The target was a DUF3253 domain-containing protein from Cyclobacteriaceae.

Target sequence: MENHSILETAILEMGRIKGENSFLPSEVAQWIYPQDWRYFMPELLDAMMALYKKGKIMITLNGDPIDPKGKIEGLIRITLIEQTK

Starting binder sequence: SLREEVEKEMEELKKAIEKYRKKLTPEHIKLLEKLLKVLEESKGETDSRKAFFRVIGAMREIGKAKGSPPEVIVALRRKIQPVLAAILDLIDS

Backbone model:
Amino acid sequence: MENHSILETAILEMGRIKGENSFLPSEVAQWIYPQDWRYFMPELLDAMMALYKKGKIMITLNGDPIDPKGKIEGLIRITLIEQTK
Amino acid sequence: SLREEVEKEMEELKKAIEKYRKKLTPEHIKLLEKLLKVLEESKGETDSRKAFFRVIGAMREIGKAKGSPPEVIVALRRKIQPVLAAILDLIDS
Repeated sequence: MENHSILETAILEMGRIKGENSFLPSEVAQWIYPQDWRYFMPELLDAMMALYKKGKIMITLNGDPIDPKGKIEGLIRITLIEQTK
Repeated sequence: SLREEVEKEMEELKKAIEKYRKKLTPEHIKLLEKLLKVLEESKGETDSRKAFFRVIGAMREIGKAKGSPPEVIVALRRKIQPVLAAILDLIDS
């Protein structure tokens, strides 16, 4: 059964809006829940990592591609991976 | 069935709203009732992106209004997520 993650969907839709431009994970949370977005940051980061593992987004940490085994401390930016046809 | 899953999640959301009703302002109750209507209408939607954005819009209005305890609003918003996910699964099935 295909299961939608609303936060994964939101990240992908932000990526469609941004095109080639990167965006912060917090921009997605702030878009969906503008007052209390911080409550959703752990869930959002989990959704982000799920999309990364599926190959749907690129993630940089302080400008460098992430090490999925590394510690995530610093400036995270997300970019949508365009499908090649 | 995917329709049964949608109805299950809708019922759980309605129960949560009733559980917290006395802690909610009239404005938040009105917005939650509008959200329930949007969710119900989305069951017949054929475009999952359109359904997603309509529900997100209603969720944003709930989150912008003030006067109810934030922890209640956050808890209810978390109950909305599985309803929307089930509806999107139904549309895309």

Every structure and effect on binding described here came from computation, not experiment.

The first variant, Arg49Glu/Ala85Thr, made the modelled interface deteriorate sharply. In the starting binder, Arg49 on helix 3 formed a salt bridge with target Glu13, and Ala85 on helix 4 touched target His4 and Ile6. The variant could not be placed reliably. Repulsion from Glu13 was a plausible cause, and the starting sequence remained the working design.

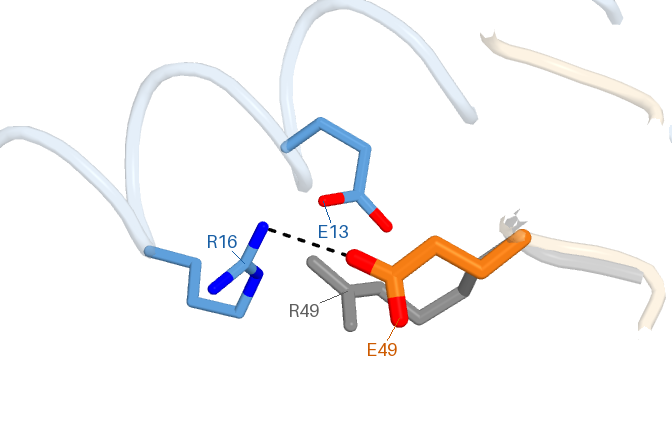
Arg49Glu is shown near target Glu13 and Arg16, with the old side chain gray, the new one orange and target residues blue. In every panel, a dashed line is a polar contact in that particular model; some don't hold up in repeat predictions, and the text doesn't count them.

With Arg49Ala/Lys64Arg/Arg77Lys, the modelled interface deteriorated. Alanine gave up the salt bridge to target Glu13, and binder residue 64 went from resting on target Pro34 to grazing Gln35. On helix 4, Lys77 traded a hydrogen bond to the target's Ile32 backbone for a salt bridge with Asp36, which apparently did not offset the losses.

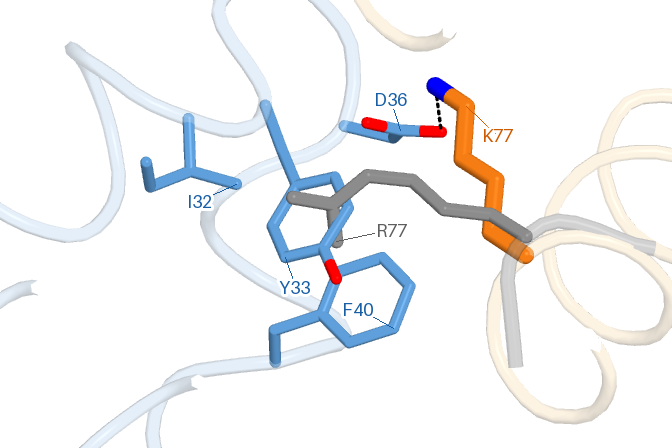
Arg77Lys is shown with target Ile32, Tyr33, Asp36 and Phe40.

Lys66Leu/Leu84Met/Leu88Gly also worsened the modelled interface. Binder residue 66, in a loop, still brushed target Gln35, and Met84 preserved the packing on target Ile6. Gly88, however, lost contact with target His4, as did the hydrogen bonds from binder Asp89. Glycine may also have loosened helix 4.

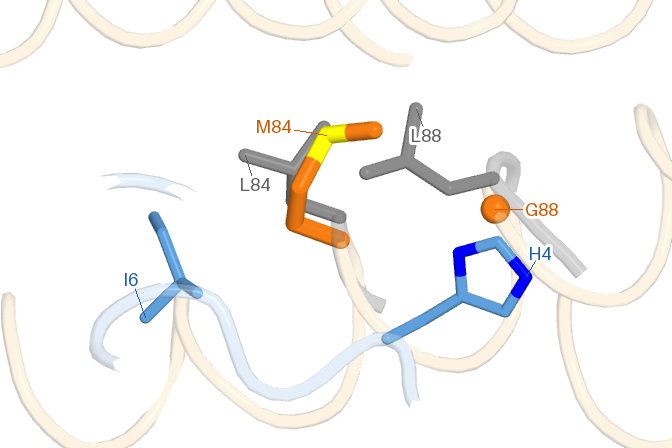
Leu84Met and Leu88Gly are shown with target His4 and Ile6.

Phe52Met/Ile56Tyr/Arg78Met brought a large deterioration, with no dependable model of the complex. Binder Phe52 had covered target Thr9, Ala10 and Glu13, while Ile56 had lightly touched target Ile6 and Ile32. Binder Arg78 had supplied a salt bridge to target Glu43 and a hydrogen bond to the Tyr39 backbone, neither of which a methionine side chain could reproduce.

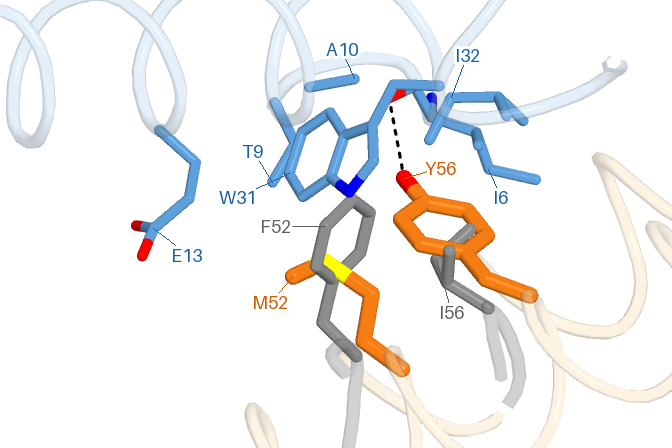
Phe52Met and Ile56Tyr are shown with target Ile6, Thr9, Ala10, Glu13, Trp31 and Ile32.

The modelled interface deteriorated severely under Arg77Ile/Arg78Phe/Ala85Phe, again leaving the binder's placement uncertain. Both arginines had donated hydrogen bonds to the target backbone, which their hydrophobic replacements could not do. The large ring at binder position 85 may also have crowded target His4 and Ile6.

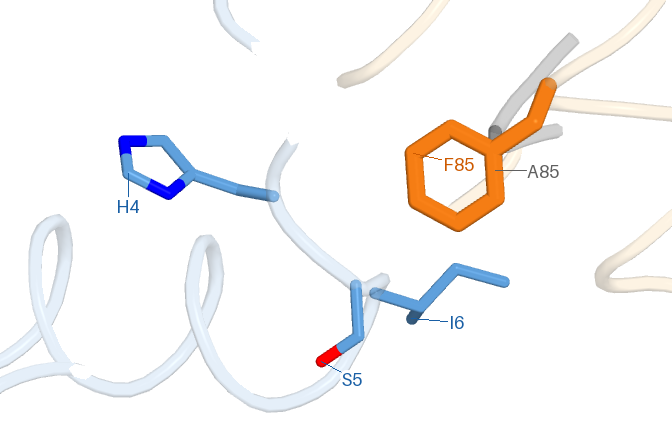
Ala85Phe is shown with target His4, Ser5 and Ile6.

Ile56Tyr/Arg77Val likewise caused a steep deterioration and gave no reliable complex. Valine could not replace the hydrogen bond from binder Arg77 to target Ile32. Tyrosine, now present in two strongly unfavorable variants, may have been too bulky for the space near Ile32, although it was never tested alone.

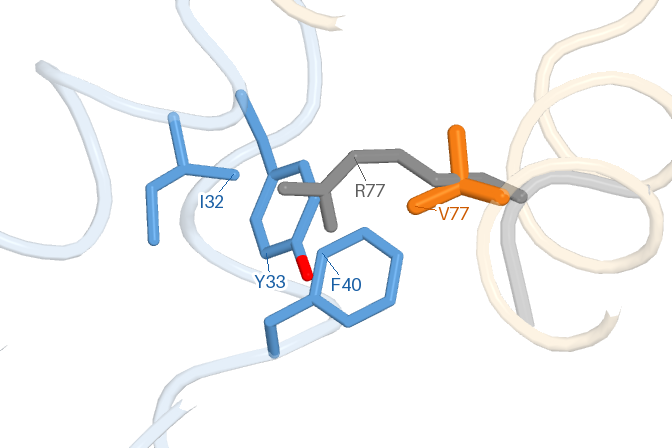
Arg77Val is shown with target Ile32, Tyr33 and Phe40.

With Lys64Glu/Arg77Gln, the modelled interface improved greatly. Binder Gln77 stayed against target Tyr33 but lost the hydrogen bond to Ile32. Binder Glu64 still lay on target Pro34 and gained a backbone hydrogen bond to Gln35, as did binder Ala65, while binder Ile56 now met target Trp31. The binder seemed to have settled more closely against this target loop, though neither mutation could be credited alone. This variant became the working design.

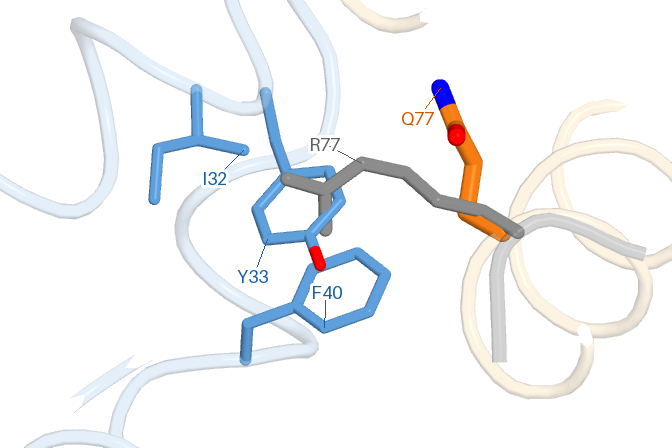
Arg77Gln is shown with target Ile32, Tyr33 and Phe40.

Leu2Ala/Ser42Asn/Ala85Leu improved the modelled interface further. Binder positions 2 and 42, on helices 1 and 2, had no lasting contact with the target before or after. Leu85 reached target Ser5 as well as His4, while binder Leu88 and Asp89 lost interactions with His4. Leucine may have filled this space better, but the contacts did not clearly explain the gain. All three mutations joined the working design.

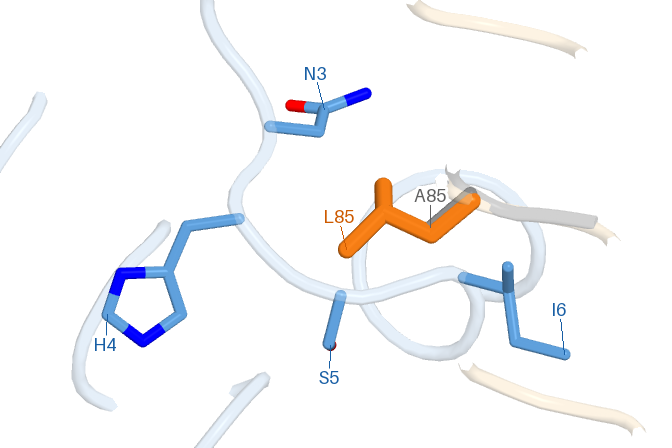
Ala85Leu is shown with target Asn3, His4, Ser5 and Ile6.

Phe53Arg/Met59Trp produced a large deterioration. Binder Arg53 gained a salt bridge to target Glu13 but sacrificed the aromatic packing on Trp31. Binder residue 59 shifted from target Ile6 to Ile32 while retaining Tyr33, and binder Arg78 lost its hydrogen bond to target Tyr39. An extra charge pair apparently could not repay the disturbed fit.

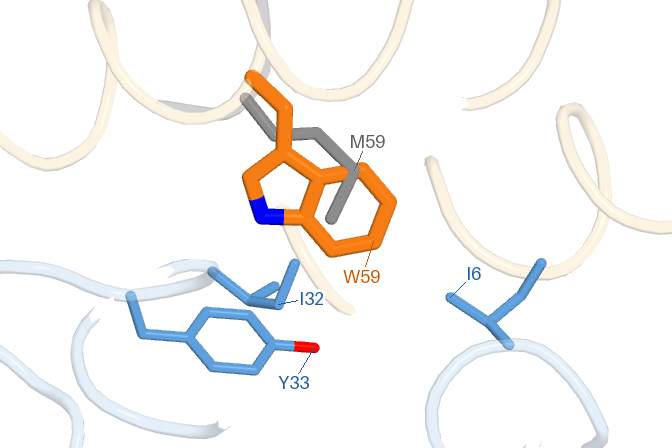
Met59Trp is shown with target Ile6, Ile32 and Tyr33.

Ala65Glu/Leu88Ile left the modelled interface essentially unchanged and was not adopted. Binder residue 65 lost its backbone hydrogen bond to target Gln35 and merely skimmed it, suggesting that this bond was dispensable. Neither side chain at binder position 88 engaged the target consistently.

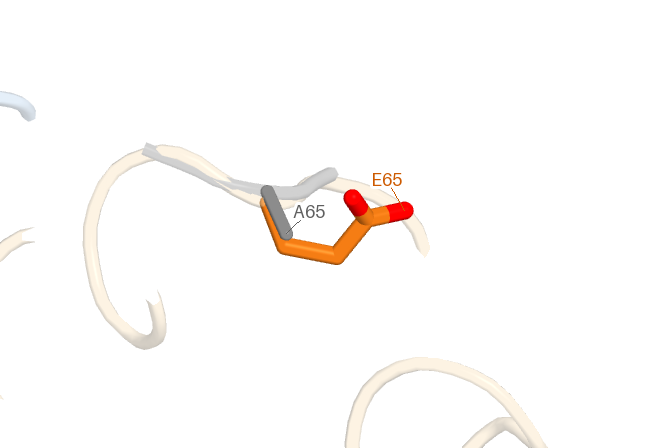
Ala65Glu is shown, with no target residue close enough to be drawn.

After Arg49Gln/Arg60Glu, the modelled interface deteriorated markedly. Binder Gln49 reached target Glu13 with a hydrogen bond in place of the salt bridge. Binder Arg60 had lain across target Trp31 and Ile32 and bonded to the Trp31 backbone, whereas Glu60 touched only Pro34. Glutamate could not donate that bond, and losing two positive charges probably suited this acidic target poorly.

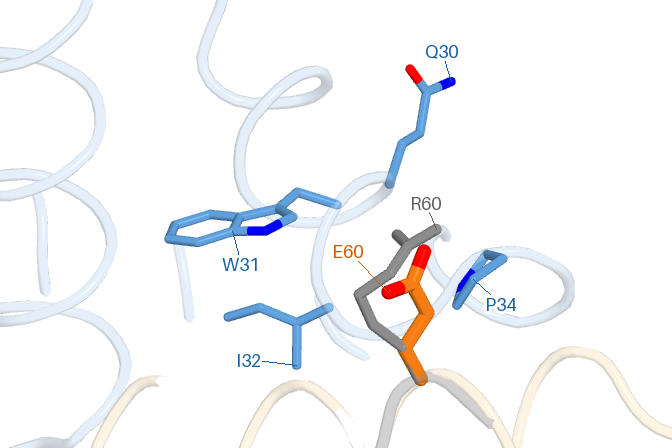
Arg60Glu is shown with target Gln30, Trp31, Ile32 and Pro34.

Glu64Lys/Lys66Pro/Gln81Glu made the modelled interface deteriorate. Restoring lysine at binder position 64 preserved the contacts with target Pro34 and Gln35, so these did not require glutamate. Pro66 lost contact with target Gln35. Binder Glu81 kept the packing on target Ile6 and the hydrogen bond to Tyr33, but may have paid a price for carrying a charge there.

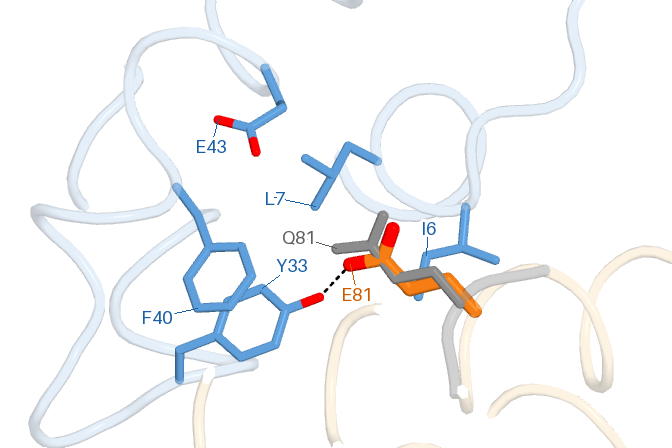
Gln81Glu is shown with target Ile6, Leu7, Tyr33, Phe40 and Glu43.

A severe deterioration followed Arg49Tyr/Val74Lys, for which no trustworthy binding arrangement emerged. Tyrosine could not form the salt bridge to target Glu13. Binder Val74 had nestled against target Asp36, Tyr39 and Phe40, a largely aromatic patch that may have been ill suited to a long, charged lysine.

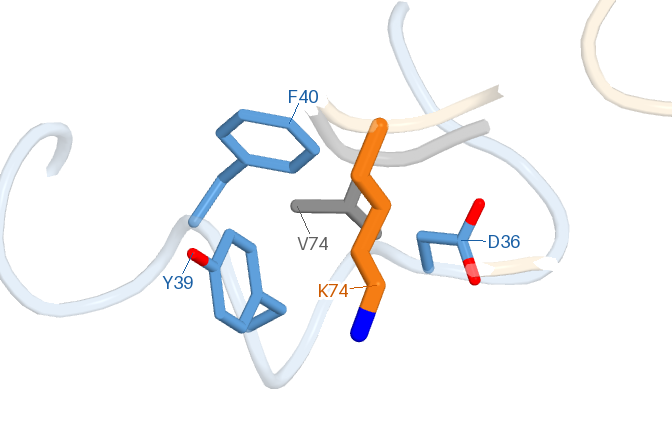
Val74Lys is shown with target Asp36, Tyr39 and Phe40.

The modelled interface deteriorated greatly with Ile56Thr/Gln77Lys. The smaller, more polar Thr56 retained target Ile32 but lost Trp31. Lys77 again formed a salt bridge with target Asp36, yet binder Gly63 and Glu64 lost contacts with target Gln35 and Pro34, respectively. For a second time, this charge pair accompanied a poorer interface.

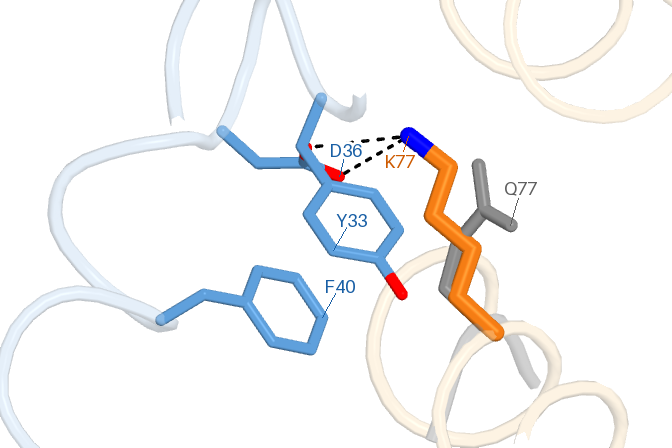
Gln77Lys is shown with target Tyr33, Asp36 and Phe40.

Met59Ala/Gly63Ser/Asp89Tyr had little net effect on the modelled interface and was not kept. Binder Ser63 packed against target Tyr33 and Pro34 and hydrogen-bonded to Asp36 and the Gln35 backbone. Meanwhile, Ala59 gave up target Ile6 and Tyr33, Tyr89 left target Met1, and binder Arg60 lost packing on target Trp31 and Ile32. Gains and losses may have cancelled.

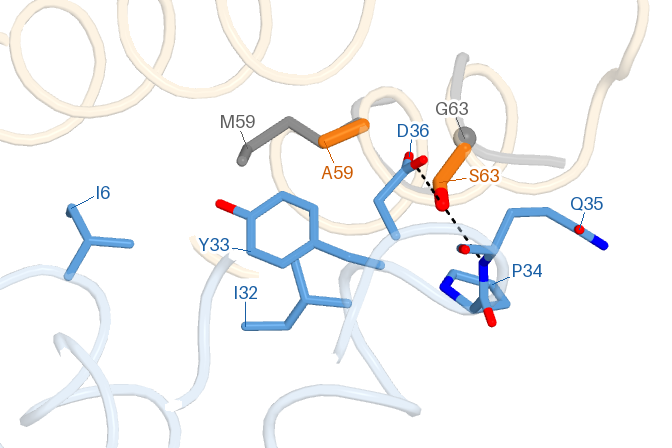
Gly63Ser and Met59Ala are shown with target Ile6, Ile32, Tyr33, Pro34, Gln35 and Asp36.

Gln77His/Gln81Glu led to a sharp deterioration. Both binder positions kept their partners: target Tyr33 and Phe40 for His77, and Ile6 and Tyr33 for Glu81. Elsewhere, binder Met59 lost target Tyr33, and binder Leu85 lost target His4 and Ser5. A subtle repositioning was possible, and Glu81, near target Glu43, again came under suspicion.

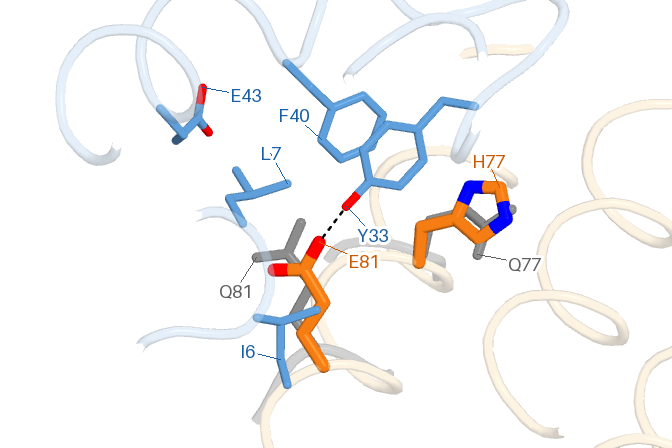
Gln81Glu and Gln77His are shown with target Ile6, Leu7, Tyr33, Phe40 and Glu43.

With Ile56Leu/Lys66Phe, the modelled interface held roughly steady, and the working design was retained. Binder Leu56 packed on target Trp31 and Ile32 as isoleucine had, and Phe66 still touched target Gln35. Binder Arg60 and Gln77 lost packing on target Ile32 and Phe40, respectively, at little apparent cost.

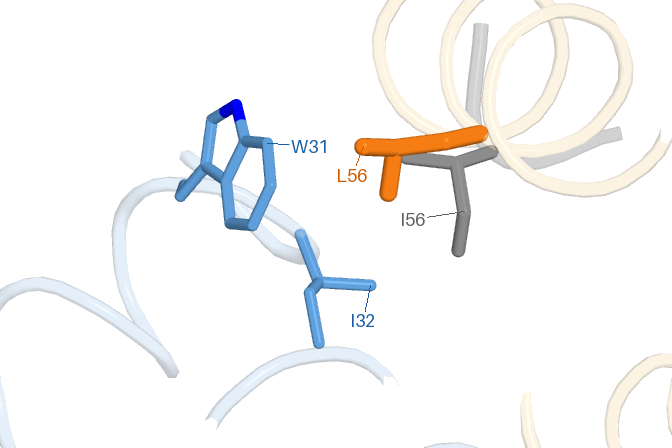
Ile56Leu is shown with target Trp31 and Ile32.

The best design overall carried Leu2Ala/Ser42Asn/Lys64Glu/Arg77Gln/Ala85Leu. Its interface was confidently predicted and greatly improved over the starting model.

Final binder sequence: SAREEVEKEMEELKKAIEKYRKKLTPEHIKLLEKLLKVLEENKGETDSRKAFFRVIGAMREIGEAKGSPPEVIVALQRKIQPVLLAILDLIDS

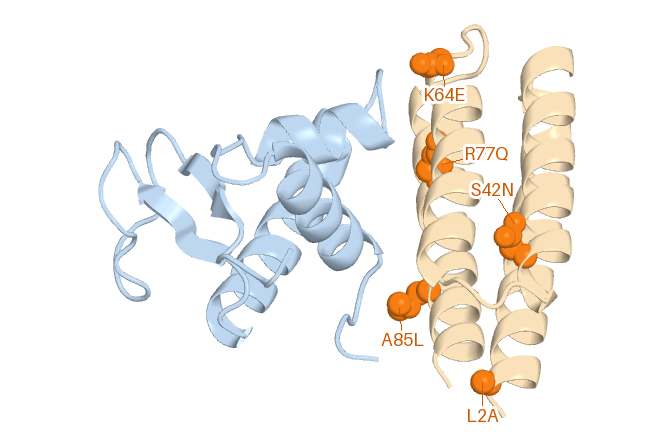
The final complex is shown with the target pale blue, the binder pale orange and side chains that differ from the start as orange spheres.

The predictions favored an interface carried by binder helices 3 and 4, with the caveat that mutations were always tested in groups. On helix 3, they favored Arg49 opposite target Glu13, phenylalanines at 52 and 53 over target Thr9, Ala10, Glu13 and Trp31, isoleucine or leucine at 56, and Arg60 bonding to the target's Trp31 backbone. Binder Glu64, introduced together with Gln77, lay against target Pro34 and Gln35.

On helix 4, they favored a compact Val74 against the target's aromatic patch, neutral glutamines at 77 and 81 beside target Tyr33, Arg78 paired with target Glu43, and leucines at 84 and 85 against target residues 4 to 6. Binder positions 65 and 66 tolerated some substitutions. The models argued against removing the arginines at 49, 60 and 78, placing tyrosine or threonine at 56, introducing charge at 74 or 81, and pursuing new salt bridges at the expense of existing packing.